# Mutations in a minibinder against a Mesorhizobium phosphoribosyltransferase domain

The target is a phosphoribosyltransferase domain-containing protein from Mesorhizobium sp.

Target sequence: MLISHGSHIRGISSCKKGDALVQRIPSITSKGEQRLLLDRRAIPLLAGKRVVVVDDVVASGSSLKGSVELVRNAGAEVVGIGVIFTEARDWQETLGPDRALIHSLAHIPQFTPGKDGWKPIPETFL

Starting binder: GVLLIVEEDNKFYLAFMLEDGRIIEGKEVTEKDIEEAILWYAENSESGKIPPDREKAIEFVESLQ

Here is the predicted structure of the unmutated complex.
Amino acid sequence: MLISHGSHIRGISSCKKGDALVQRIPSITSKGEQRLLLDRRAIPLLAGKRVVVVDDVVASGSSLKGSVELVRNAGAEVVGIGVIFTEARDWQETLGPDRALIHSLAHIPQFTPGKDGWKPIPETFL
Amino acid sequence: GVLLIVEEDNKFYLAFMLEDGRIIEGKEVTEKDIEEAILWYAENSESGKIPPDREKAIEFVESLQ
Repeated sequence: MLISHGSHIRGISSCKKGDALVQRIPSITSKGEQRLLLDRRAIPLLAGKRVVVVDDVVASGSSLKGSVELVRNAGAEVVGIGVIFTEARDWQETLGPDRALIHSLAHIPQFTPGKDGWKPIPETFL
Repeated sequence: GVLLIVEEDNKFYLAFMLEDGRIIEGKEVTEKDIEEAILWYAENSESGKIPPDREKAIEFVESLQ
């Protein structure tokens, strides 16, 4: 995140003037693959601490993987990943060993159009 | 974005990290506030869709007292 410092709510952390955090930023044209840029001023919030990452749904796992990597690169220990739903199975391979940190309330499969409405795809059940 | 629950020495902090890596800093919170944040997050997400927008996340974090 490359934003000037502000004088109000610090809901947006920024790095400016040589304080830019070293993170790889993939091309924006990449399909959903974007390396996060962390403001160095946000590192004290995370460094040396234990963090649970919470999201609502994990499906491919690419965005969540990036978030976990960023939190770890800031010096935190990711001790859990909470989601409301897991969708299908792709996230298992994407997250690799980190899939063991996933805690969910429910699972949903993917669906395909059927004769009388939507039909679940069997191989996307857990 | 994702919600971060941060713990150090039995103290808890909330933060919200946007998909571009920006972090909305929250305040130190109690365990009860964490339960409310999780419930809020669950109530404000759409089934199988993108998490709540940035403005709602800011409003929620600031409402914790």

Every structure and binding outcome described here is computationally predicted rather than measured.

## Ile5Leu, Glu7Asp and Ile24Val

Combining Ile5Leu, Glu7Asp and Ile24Val scores far below the starting design, which remains the baseline. Originally, binder Ile5 and Glu7 form backbone hydrogen bonds with target Val52 and Arg50, while binder Ile24 has no stable contact. The variant cannot be placed reliably. Disturbed strand pairing is plausible, but no single mutation can be blamed.

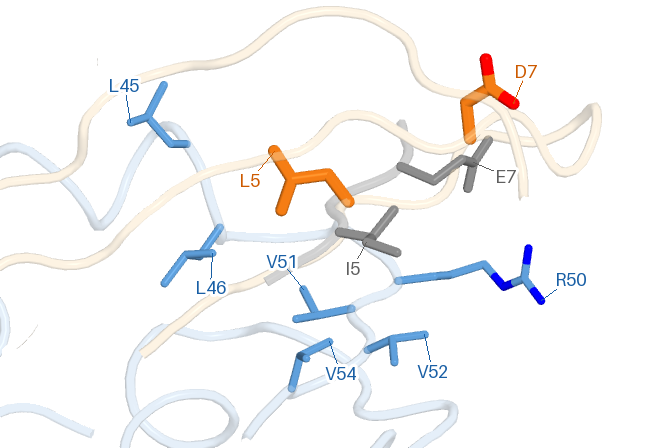
Ile5Leu and Glu7Asp near target Arg50, Val52 and Val54, with old side chains gray, new ones orange and target residues blue. Throughout, dashed lines are the polar contacts of just the one model drawn; the text goes by what most predictions agree on, which may be fewer bonds.

## Glu7Met

Glu7Met scores level with the baseline and is not retained. The salt bridge to target Arg50 disappears, but backbone bonding and packing there persist, and binder Ile5 gains packing against target Val52 as the pose shifts. The salt bridge therefore appears dispensable.

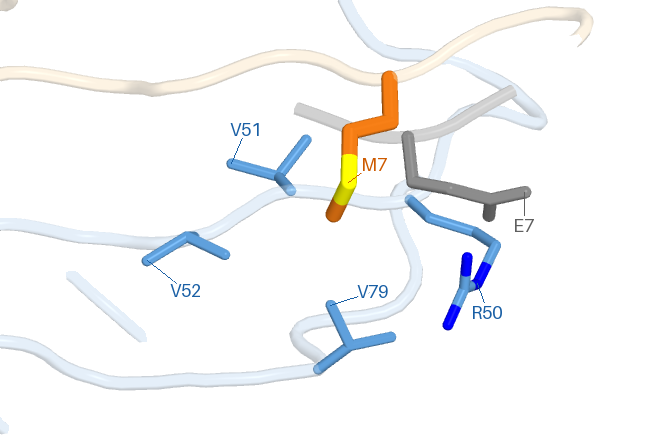
Glu7Met beside target Arg50, with the old binder superimposed on the new pose.

## Leu3Ala

Leu3Ala is computed to be unfavorable and is discarded. Alanine preserves the backbone bond and packing with target Val54, yet the binder moves. Despite gains elsewhere, its Tyr41 and Ser45 lose their packing against target Val54 and Asp56, respectively. A larger side chain at position 3 may help seat their helix.

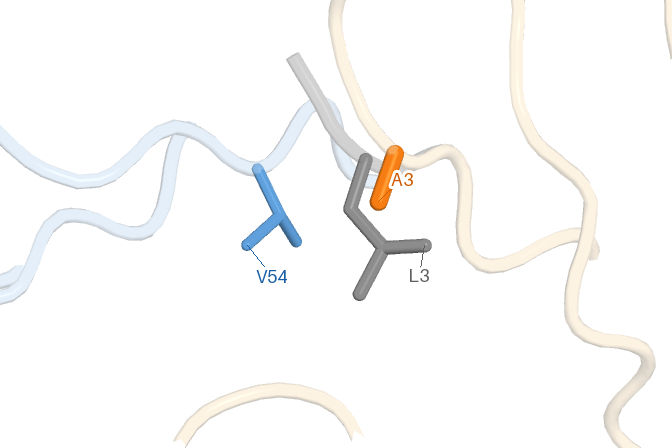
Leu3Ala beside target Val54.

## Leu3Met, Tyr41Phe and Ile58Met

With Leu3Met, Tyr41Phe and Ile58Met, the modelled interface improves, giving a new baseline. Binder Met3 keeps leucine's contacts with target Val54. Phe41 still lies against target Val54, Asp55 and Asp56, although tyrosine's hydrogen bond to Asp55 is gone, suggesting that the ring matters more than the hydroxyl. Position 58 remains without a stable partner, and binder Gly21 gains a backbone bond to target Leu37. The individual contributions are unresolved.

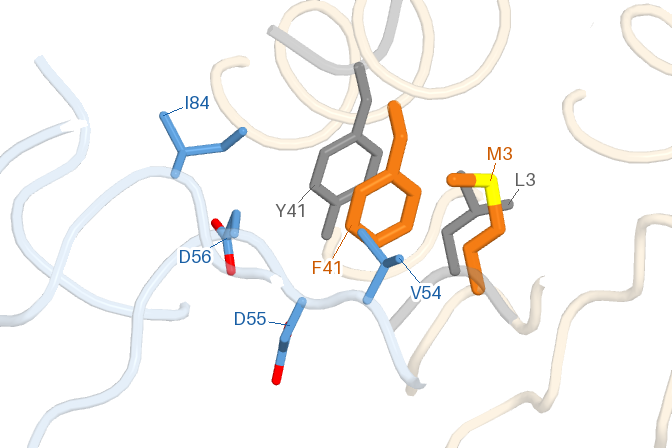
Tyr41Phe and Leu3Met with target Val54, Asp55, Asp56 and Ile84.

## Ala42Leu, Gly48Asp and Ile50Lys

The predicted effect of Ala42Leu, Gly48Asp and Ile50Lys is negative, so the baseline stands. Leucine touches target Ile84 as alanine does, and position 48 stays out of steady contact. Lys50 loses isoleucine's packing against target Asp56, from which binder Phe41 also withdraws. Reduced coverage of this target loop may contribute.

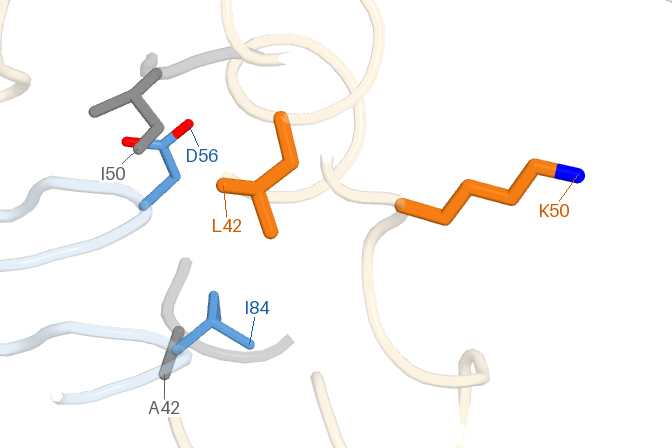
Ala42Leu and Ile50Lys near target Asp56 and Ile84, with the old binder superimposed on the new pose.

## Ile23Leu

Ile23Leu is neutral by the score and is not adopted. Leucine keeps contact with Ala42, Leu45 and Leu46 on a target helix but loses target Leu38, which binder Met17 picks up. This hydrophobic patch seems to accept either isomer.

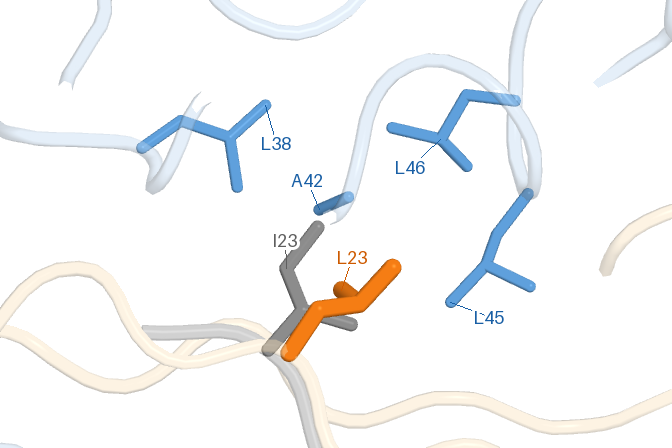
Ile23Leu among target Leu38, Ala42, Leu45 and Leu46.

## Gly26Tyr

Gly26Tyr scores above the baseline and is carried forward. Where glycine has no lasting contact, tyrosine packs against target Leu45 and hydrogen-bonds to its backbone and to target Lys49. A ring with a polar tip suits such a mixed surface, and these additions probably outweigh the contacts lost with target Leu37 and Leu38.

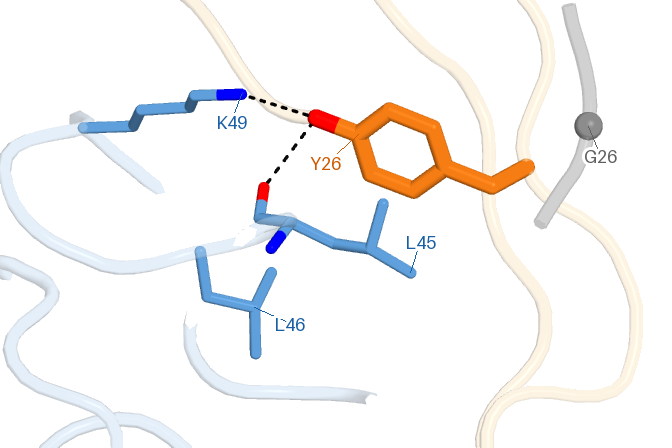
Gly26Tyr with target Leu45, Leu46 and Lys49.

## Val2Asn, Asp20Gln and Glu46Leu

Together, Val2Asn, Asp20Gln and Glu46Leu are computed to be favorable and enter the baseline. Binder Asn2 keeps valine's packing against target Val53 and adds hydrogen bonds to target Asp55, Ser67 and the Val54 backbone. Whereas Asp20 only grazes target Leu70, Gln20 rests against target Leu37 and pairs with the backbone of target Asp39. Position 46, previously unengaged, now sets a leucine against target Phe85. Each change is chemically reasonable, and none can take sole credit.

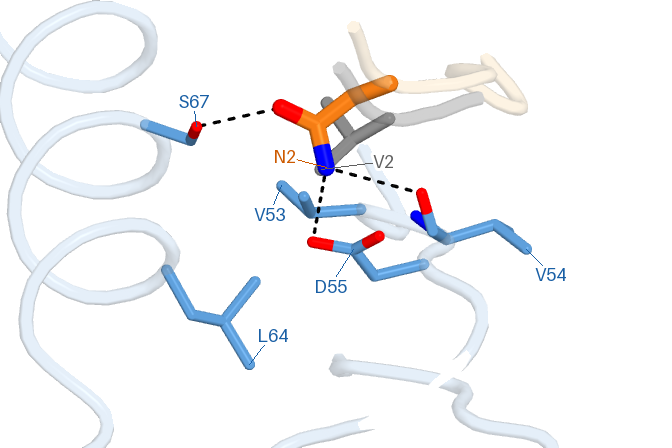
Val2Asn near target Val53, Val54, Asp55 and Ser67, with the old binder superimposed on the new pose.

## Asn2Ser, Arg22His and Arg54Val

The variant carrying Asn2Ser, Arg22His and Arg54Val is inferior by the score and is dropped. The shorter Ser2 retains only the hydrogen bond to target Ser67, and His22 merely brushes target Asp39, against which arginine packs. The binder's new Val54 reaches target Phe85 and Ile108, apparently without compensating.

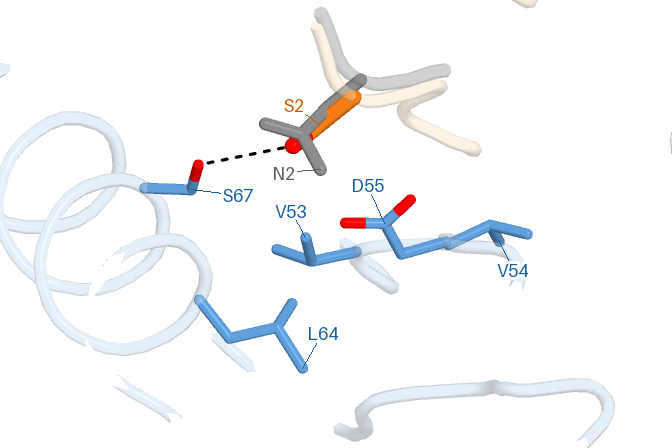
Asn2Ser with target Val53, Val54, Asp55 and Ser67.

## Arg22Asp

With Arg22Asp alone, the modelled interface deteriorates, so arginine stays. Packing against target Asp39 vanishes, as does the backbone bond from binder Gln20 to that residue. Aspartate is probably too short to replace arginine, and its charge may repel the target carboxylate.

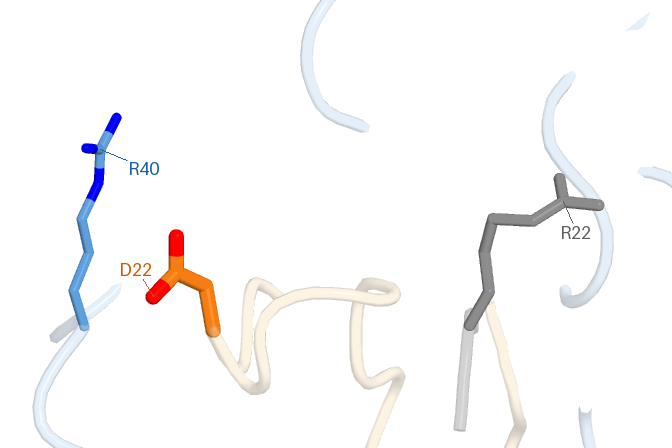
Arg22Asp and target Arg40, with the old binder superimposed on the new pose.

## Asn2Val, Ile5Phe and Glu7Ile

Asn2Val, Ile5Phe and Glu7Ile jointly score below the baseline and are set aside. Backbone pairing survives at binder positions 5 and 7, with added packing against target Val52 and Arg50. However, Val2 lacks asparagine's hydrogen bonds, and Ile7 cannot form a salt bridge. Since Glu7Met tolerates the latter loss, position 2 is a likelier cause, although the bulk of Phe5 may also matter.

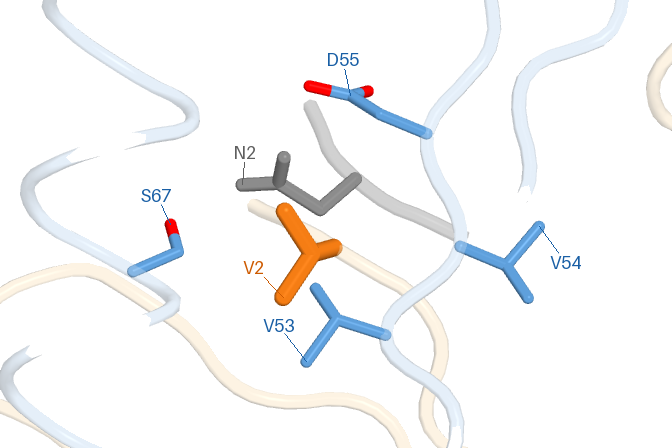
Asn2Val near target Val53, Asp55 and Ser67, with the old binder superimposed on the new pose.

## Met3Thr, Gly21Ile and Glu62Trp

Met3Thr, Gly21Ile and Glu62Trp have a strongly negative predicted effect, and none is kept. No dependable binding arrangement emerges. In the baseline, binder Met3 pairs with target Val54, Gly21 skims target Leu38, Asp39, Ala42 and Leu70, and binder Glu62 has no stable contact. Isoleucine might crowd the space glycine occupies, or threonine might pack poorly, but the cause is uncertain.

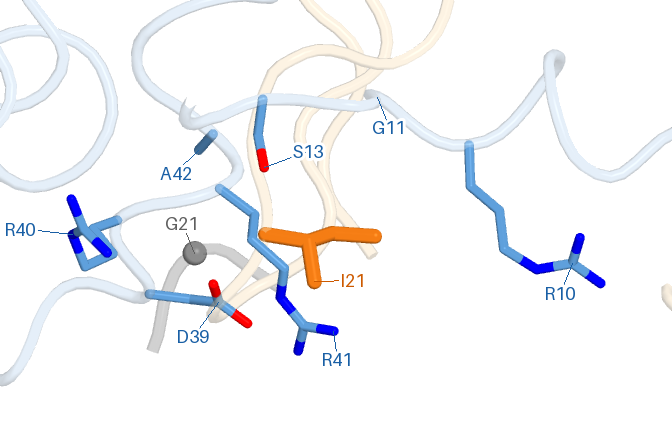
Gly21Ile near target Asp39, Arg40, Arg41 and Ala42, with the variant superimposed on the earlier pose.

## Glu7Tyr, Gln20Trp and Arg22His

The combination of Glu7Tyr, Gln20Trp and Arg22His is computed to be unfavorable, leaving the baseline unchanged. Tyr7 trades the salt bridge with target Arg50 for packing, and His22 hydrogen-bonds to target Asp39 and Arg41. Trp20, however, makes only glancing contacts and loses the backbone bond to target Asp39, which may outweigh histidine's gains.

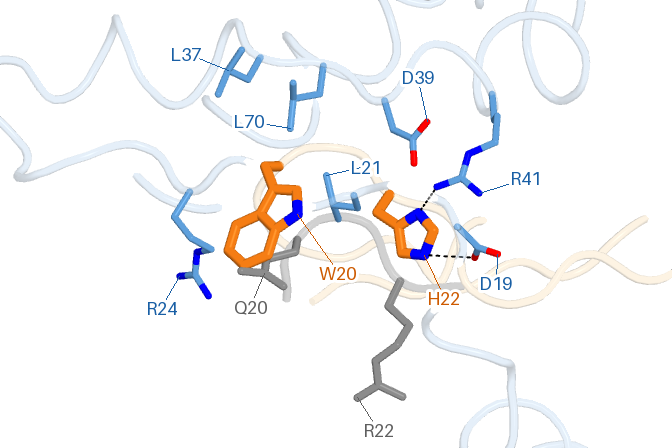
Gln20Trp and Arg22His near target Leu37, Asp39 and Arg41, with the old binder superimposed on the new pose.

## Asn2Leu, Ser45Asn and Met58Glu

Under Asn2Leu, Ser45Asn and Met58Glu, the modelled interface deteriorates, and the baseline holds. Asn45 touches target Asp56 as serine does, and position 58 remains unengaged. Leu2 sits only loosely near target Val54, Asp55 and Ser67, again suggesting that asparagine's hydrogen bonds matter, though the mutation is not isolated.

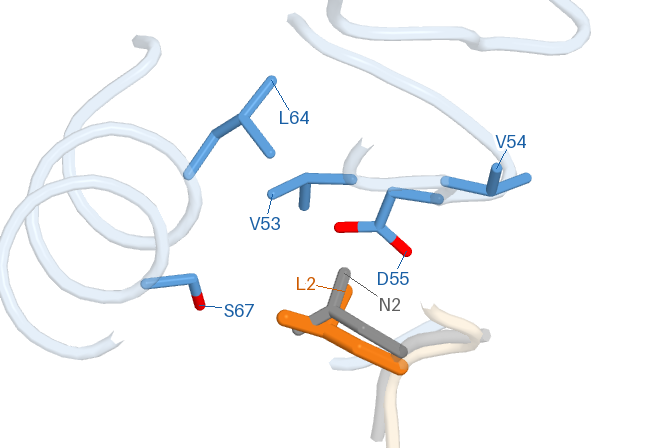
Asn2Leu with target Val53, Val54, Asp55 and Ser67.

## Met58Pro

Met58Pro has essentially no predicted effect and is not retained. Neither residue steadily contacts the target, which may explain why even proline, usually disruptive in a helix, is tolerated.

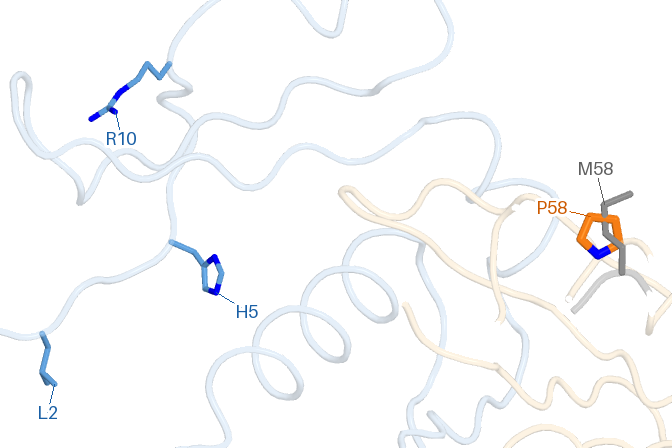
Met58Pro with target Leu2, His5 and Arg10.

## Ile5Val, Gly21His and Phe41Met

Ile5Val, Gly21His and Phe41Met together score far below the baseline and are rejected. The smaller Val5 keeps its backbone bond but no longer reaches target Val54. Met41 leaves target Asp55 and Asp56 for target Leu2 and Ile84. His21 presses against target Leu38 and Leu70, while neighboring binder Gln20 loses its bond to target Asp39. The new contacts seem a poor exchange for the old.

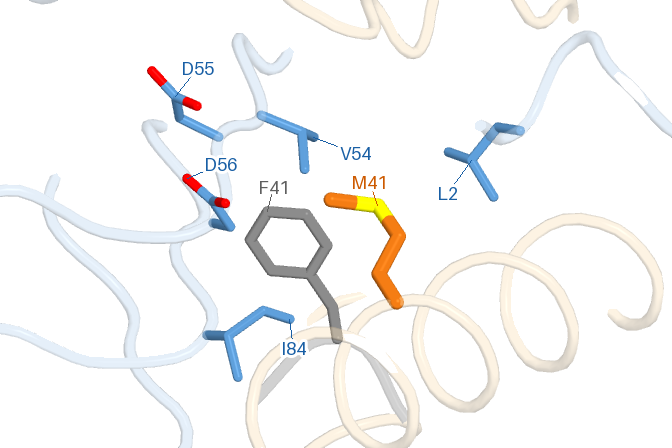
Phe41Met among target Leu2, Val54, Asp55, Asp56 and Ile84.

## Glu7Lys

Glu7Lys is inferior by the score, so glutamate remains. The backbone bond to target Arg50 persists, but the salt bridge gives way to adjacent positive charges. Because uncharged methionine is tolerated here, repulsion is a likelier explanation than the missing bridge.

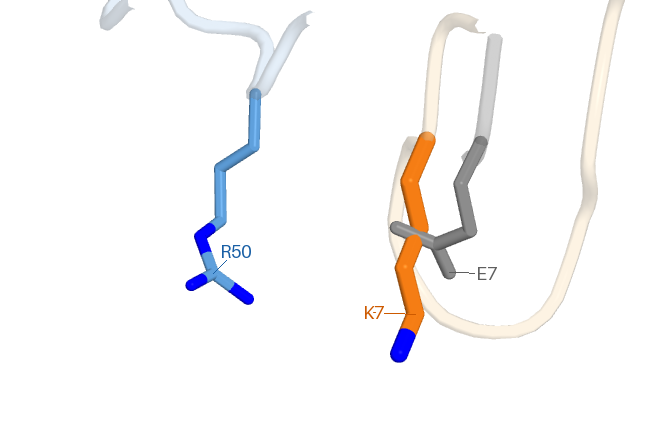
Glu7Lys beside target Arg50.

## The resulting design and the target's preferences

The best design carries Val2Asn, Leu3Met, Asp20Gln, Gly26Tyr, Tyr41Phe, Glu46Leu and Ile58Met. It scores far above the start, and its interface is predicted with confidence.

Final binder: GNMLIVEEDNKFYLAFMLEQGRIIEYKEVTEKDIEEAILWFAENSLSGKIPPDREKAMEFVESLQ

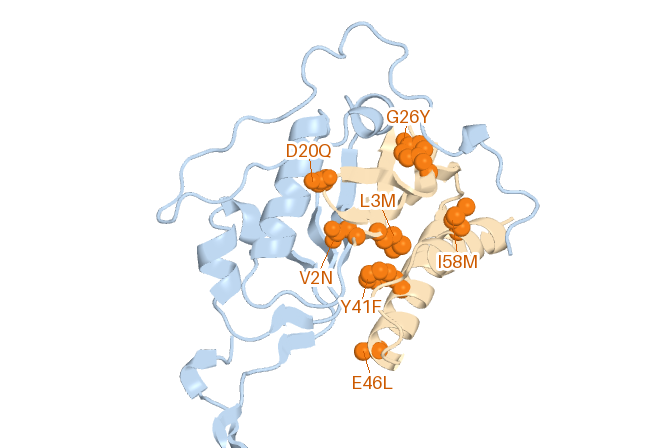
The final complex, with the target pale blue, the binder pale orange and side chains that differ from the start as orange spheres.

The predictions favor a binder strand whose positions 3, 5 and 7 pair with the backbone of target Val54, Val52 and Arg50. Sizeable hydrophobic residues, here Met3, Leu4 and Ile5, suit its middle. At its ends, Asn2 hydrogen-bonds around target Asp55 and Ser67, Glu8 meets target Lys49, and position 7 accepts glutamate or methionine.

Around this strand, the favored design places Tyr26 against target Leu45 and Lys49, an aliphatic residue at position 23 on the target helix, and Gln20 and Arg22 beside target Asp39. From the binder's helix, Phe41 covers target Val54 to Asp56, and Leu46 meets target Phe85.

Single mutations argue against alanine at binder position 3, positive charge at 7 and aspartate at 22. Less certainly, because the evidence comes from combined mutations, the predictions favor keeping Asn2, Gln20 and the ring at 41, and avoiding bulk in place of Gly21.